Mutational analysis of a nanobody designed against a putative pterin-4-alpha-carbinolamine dehydratase

The target was the putative pterin-4-alpha-carbinolamine dehydratase of Legionella pneumophila.

Target sequence: MTSDLSSKHCESCEGIGAALNSEQIKNLLPQLNTKWEVTEDNRIIKRAFSFKNFYETMAFVNAIAWIANIENHHPDLEVGYNYCRVHFMTHALNGLTHNDFICAAKIDKLLVD

Starting nanobody, numbered sequentially: EVQLLESGGGEVQPGGSLRLSCAASGFISAFDPLSWYRQAPGKQREWVSVIFFRGSTLYAESVKGRFTISRDNAKNTLYLQMSSLRAEDTAVYYCAKYETFGIARGFLLEYYWGQGTLVTVKP

Structure prediction before any mutation:
Amino acid sequence: MTSDLSSKHCESCEGIGAALNSEQIKNLLPQLNTKWEVTEDNRIIKRAFSFKNFYETMAFVNAIAWIANIENHHPDLEVGYNYCRVHFMTHALNGLTHNDFICAAKIDKLLVD
Amino acid sequence: EVQLLESGGGEVQPGGSLRLSCAASGFISAFDPLSWYRQAPGKQREWVSVIFFRGSTLYAESVKGRFTISRDNAKNTLYLQMSSLRAEDTAVYYCAKYETFGIARGFLLEYYWGQGTLVTVKP
Repeated sequence: MTSDLSSKHCESCEGIGAALNSEQIKNLLPQLNTKWEVTEDNRIIKRAFSFKNFYETMAFVNAIAWIANIENHHPDLEVGYNYCRVHFMTHALNGLTHNDFICAAKIDKLLVD
Repeated sequence: EVQLLESGGGEVQPGGSLRLSCAASGFISAFDPLSWYRQAPGKQREWVSVIFFRGSTLYAESVKGRFTISRDNAKNTLYLQMSSLRAEDTAVYYCAKYETFGIARGFLLEYYWGQGTLVTVKP
């Protein structure tokens, strides 16, 4: 099975009918880094990132902003001196969609060693 | 102020190769995303590729496997190696610097663009 979420593109909210159900989420979550967590009753995926310094933290934030703007799908971020916490949700549907997982997968590629 | 200058464009036969360069004057943080865009005649400008702070890259599906983006921080230069060129790759190619934090409103997003370099792939 070859699935590469990071190669896909987010759809506009107009084209999305409903938030993902729990079976769909169970199939998608393993395609992300294991540190992504599903919370808020299947409505949010989140991951915390830590860095050596503020320069690397802000470089990561800039990369996320680029991805989010290109995909027109944006996370909520908490940014500190050496950390960034990323939360994805599709607010229009009060839940998760493929868009949340696509963007998370692209973010995972920013730090692949 | 940052200025970007693309070079390396020209005419090429289908299947040929070209290497584009983007020289920057002024400060460019190694942490800023750098990207290539292109605009064919009569079409909207589209992104082609981006390189991020740790060297990870993304490519538009139409160029994946044929184009390679790279940067040389010592020379303050961004590159796009193009191979297996096709007629639909004919366009003016622009490099861009992406700046996340502007001065007016905190999280403002701004692009700085070069003047472009023309790539023509003969039919």

All structures and binding effects described here came from calculation rather than experiment.

Step 1, Y98→F in CDR3, slightly improved predicted binding and became the incumbent. Phenylalanine kept the tyrosine's packing against target A65 and W66 but lost its hydrogen bond to N69, suggesting that the ring mattered more than the hydroxyl.

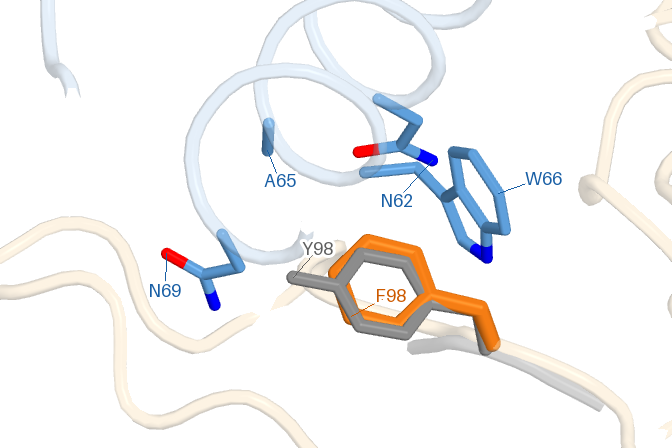
Y98→F, with the old side chain in gray, the new in orange, and target N62, A65, W66 and N69 in blue. Throughout, dashed lines are the polar contacts of just the one model drawn; a bond that most other predictions lack is treated as absent in the text.

In step 2, T100→V + F107→L + L109→P in CDR3 left predicted binding essentially unchanged and was not retained. Binder position 100 traded a hydrogen bond to target N62 for nonpolar contact with A65. Proline rested against target N69, while position 107 still had no steady partner.

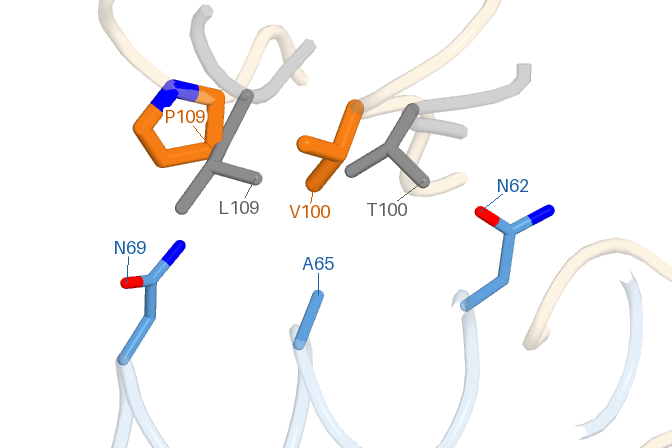
T100→V and L109→P beside target N62, A65 and N69.

With D32→K + F52→T + F98→Y in step 3, predicted affinity fell sharply, and the set was discarded. The complex could not be modelled reliably. Removing the CDR2 ring that had covered target A63, W66, I67 and L110 was a plausible cause, but its effect could not be separated from the CDR1 charge reversal or the restored tyrosine.

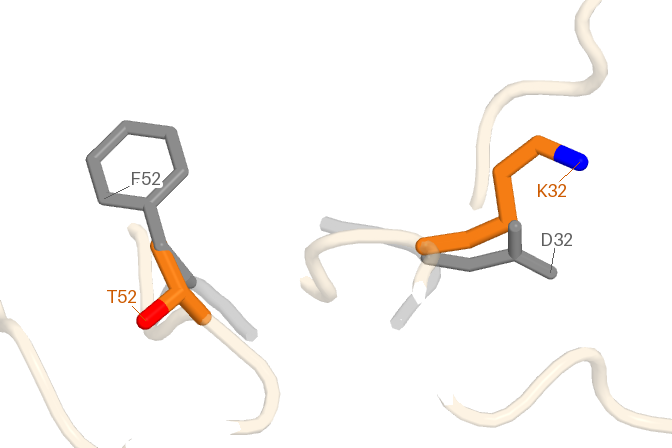
F52→T and D32→K, with the previous binder superimposed on the new pose.

Step 4, V50→L + F53→W + F101→P + L109→S, was strongly disfavored by the calculation and dropped. In the incumbent, CDR2 residue V50 met target W66, binder F53 lay over target A59, F60 and A63, and binder F101 touched target M58. Larger CDR2 side chains may have crowded the helix, or proline may have distorted CDR3, but no dependable pose emerged to test either idea.

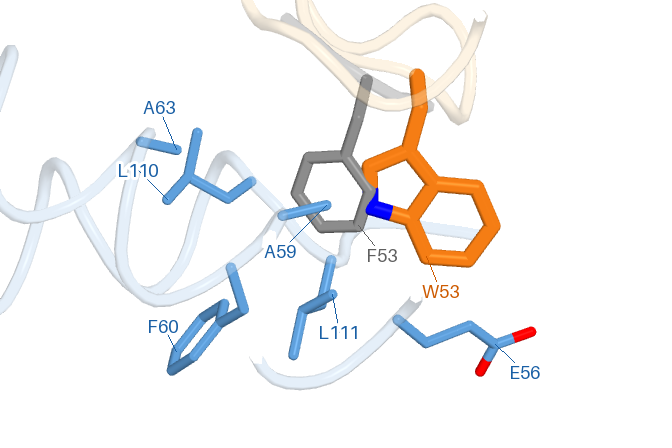
F53→W with target E56, A59, F60, A63, L110 and L111.

Step 5 introduced P33→V + S56→K + T100→V + F107→L, and predicted affinity rose, giving a new incumbent. In CDR1, V33 preserved the contacts with target N62 and W66. In CDR2, the longer K56 hydrogen-bonded to the backbone of target V112, whereas serine had touched L110. Binder V100 packed against target N62 and formed a backbone hydrogen bond with it, while L107 remained unengaged. No single mutation could be credited.

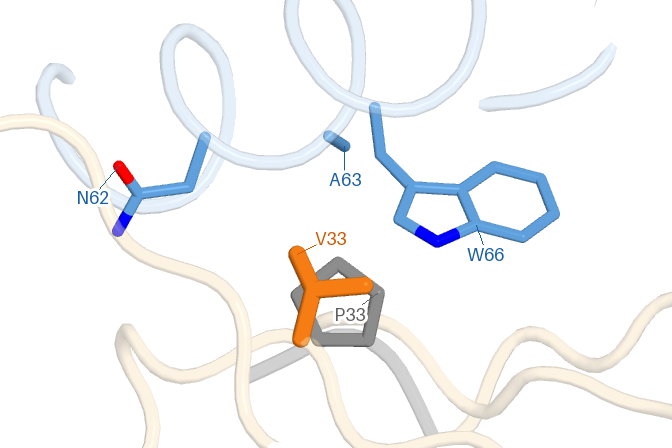
P33→V beside target N62, A63 and W66.

For F31→T + G55→N + R105→S + Y111→F in step 6, the modelled interaction was about as strong as before, so the incumbent stood. Position 31 in CDR1 exchanged target Y55 and M58 for A59, keeping its backbone hydrogen bond to N62. The other mutated sites made little or no contact. New packing elsewhere may have offset the lost salt bridge between binder R54 and target E56.

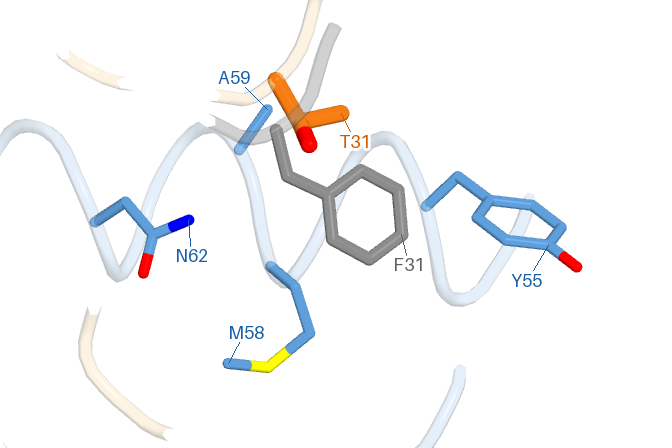
F31→T with target Y55, M58, A59 and N62.

Step 7, F31→T + R54→L + L109→E, made little difference to predicted affinity and was set aside. Leucine could not maintain the CDR2 salt bridge to target E56, but binder E109 and Y111 gained hydrogen bonds to target N69, possibly compensating. Binder T31 lay against target Y55 and A59.

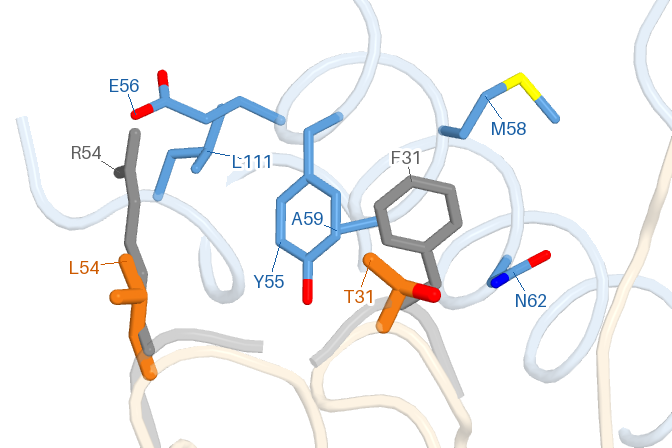
F31→T and R54→L with target Y55, E56, M58, A59, N62 and L111.

In step 8, F98→R alone greatly reduced predicted binding and was rejected. Arginine still touched target W66 but lost A65, and the pose shifted, with binder V33 and F53 also losing contacts. A flexible, charged side chain apparently could not replace a ring on this nonpolar patch.

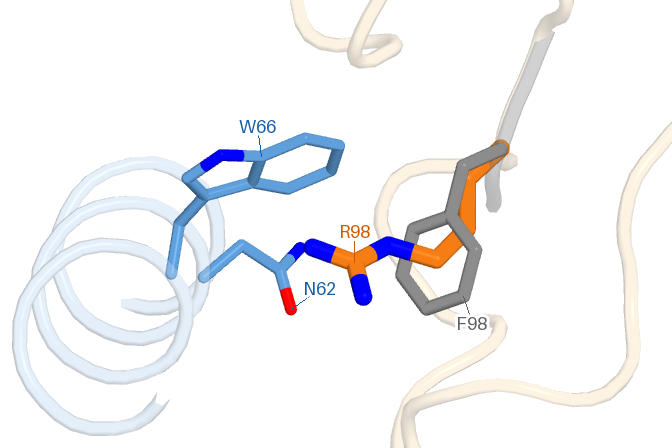
F98→R near target N62 and W66, with the previous binder superimposed on the new pose.

After E99→H + Y111→K in CDR3 at step 9, the modelled interaction got weaker, and neither mutation was kept. Histidine, like glutamate, only grazed target N62, while lysine gave up the tyrosine's faint contacts with W66 and N69. Binder V100 also stopped packing against target N62. These small changes did not clearly explain the result.

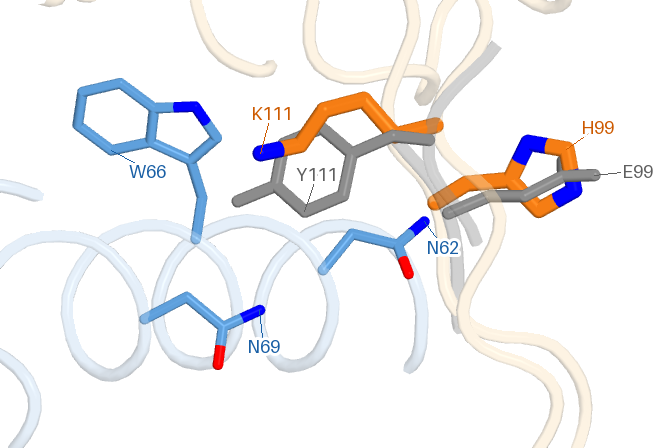
E99→H and Y111→K with target N62, W66 and N69.

Step 10, F31→V + F52→L + F53→I + L107→M, lowered predicted affinity and was not adopted. The aliphatic replacements kept many of the rings' partners, but binder L52 no longer reached target I67, and binder V100 lost its hold on target N62. Methionine newly touched target L77. Smaller side chains may have covered the helical surface less fully than phenylalanine.

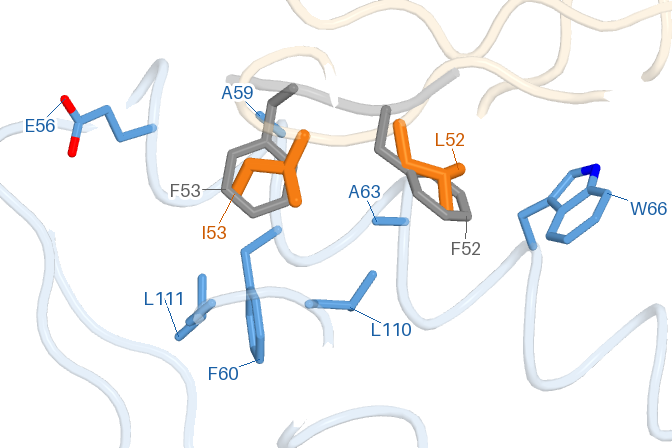
F53→I and F52→L with target residues including A59, F60, A63, W66 and L110.

In step 11, F31→M + R54→K + F98→Y was disfavored by the calculation, leaving the incumbent in place. Methionine added contact with target A59, lysine preserved the salt bridge to E56, and tyrosine regained the hydrogen bond to N69. However, binder F53 lost target L111, and binder K64 approached target K109, where repulsion between like charges may have contributed.

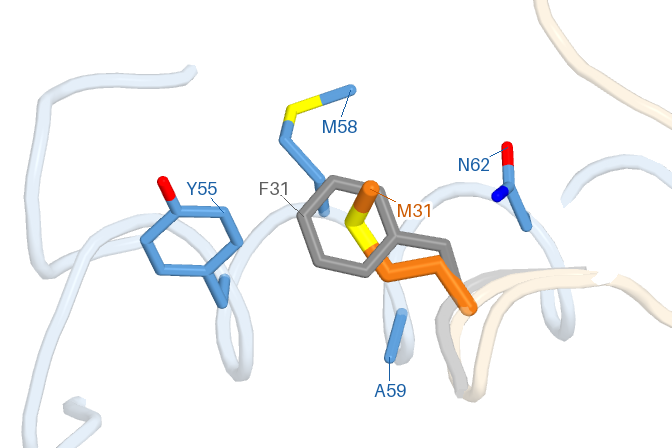
F31→M beside target Y55, M58, A59 and N62.

Step 12, A30→P in CDR1, had no appreciable effect on predicted binding and was not retained. Alanine had only brushed target A59 and proline made no persistent contact, consistent with a peripheral position.

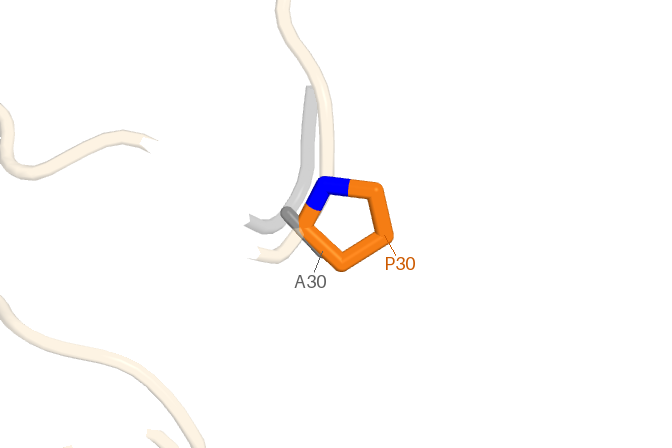
Close-up of A30→P in the binder.

Step 13 combined A30→P + E99→T + G102→L; predicted binding improved, and this design became the incumbent. Where glycine had offered no side chain, L102 in CDR3 reached the hydrophobic target residues F54 and M58. Binder P30 stayed clear of the target, T99 only skimmed target N62, and binder Y111 gained a hydrogen bond to target N69. The leucine's packing was a plausible explanation, although that mutation was never tested alone.

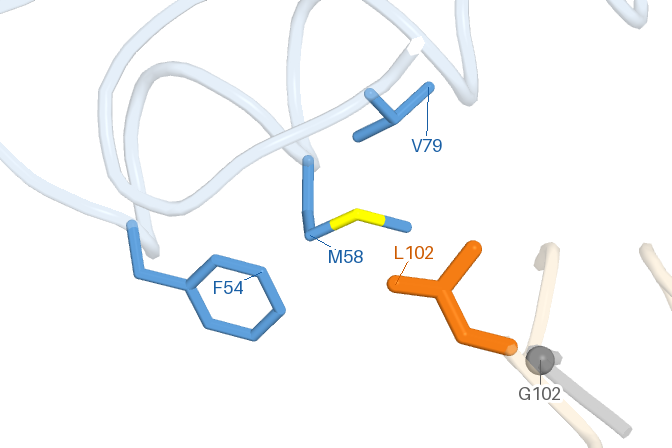
G102→L with target F54, M58 and V79.

With F31→T + L109→P in step 14, the modelled interaction got stronger, and both mutations were kept. Threonine retained the contacts with target Y55 and A59 and the backbone hydrogen bond to N62, while proline only grazed N69. Binder L107 now packed against target L77, perhaps because proline restrained CDR3. Both mutations had appeared in neutral combinations earlier, so their benefit may have depended on the surrounding sequence.

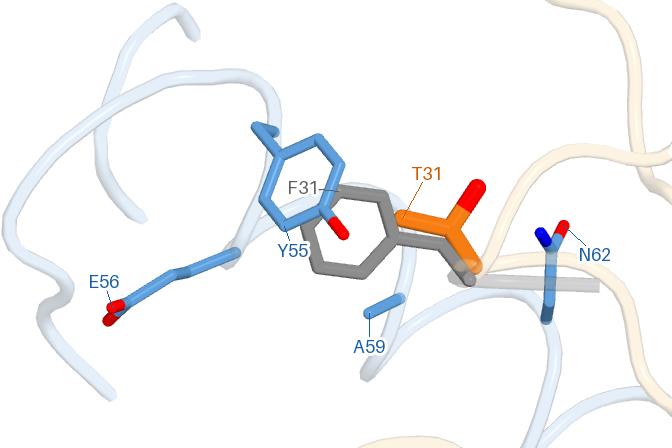
F31→T beside target Y55, E56, A59 and N62.

The best design carried A30→P + F31→T + P33→V + S56→K + Y98→F + E99→T + T100→V + G102→L + F107→L + L109→P. Its predicted binding was much stronger than that of the starting nanobody, and its interface was modelled with confidence.

Final sequence: EVQLLESGGGEVQPGGSLRLSCAASGFISPTDVLSWYRQAPGKQREWVSVIFFRGKTLYAESVKGRFTISRDNAKNTLYLQMSSLRAEDTAVYYCAKFTVFLIARGLLPEYYWGQGTLVTVKP

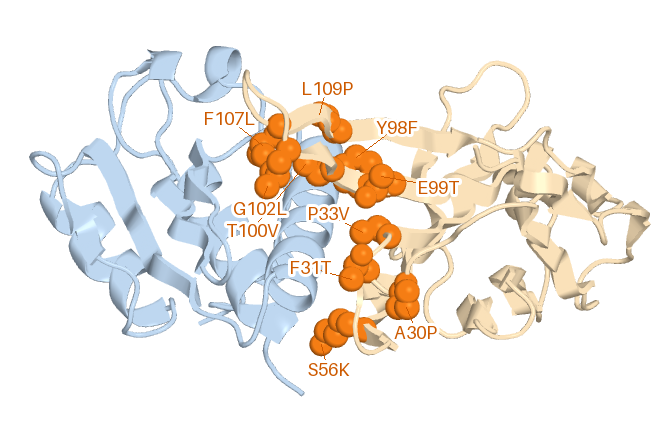
The final complex, with the target in pale blue, the binder in pale orange and the mutated side chains as orange spheres.

Overall, the predictions favored broad nonpolar coverage of the target's helical surface. Aromatic binder residues F52, F53 and F98 covered the helix from target A59 to I67, together with L110 and L111, while binder V33, W47 and V50 surrounded target W66. Aliphatic side chains at binder positions 100, 102 and 107 extended the interface to target V61, F54, M58 and L77. Polar contacts completed it: backbone hydrogen bonds from binder T31 and V100 to target N62, and side-chain interactions of binder R54 with target E56, binder Y111 with target N69, and binder K56 with the target backbone at K109 and V112.

The calculation most clearly disfavored arginine at binder position 98, where phenylalanine was slightly preferred to tyrosine. Every combination that replaced binder F52 or F53 also reduced predicted binding, although those mutations were never isolated. An added hydrogen bond to target N69 did not reliably raise predicted affinity.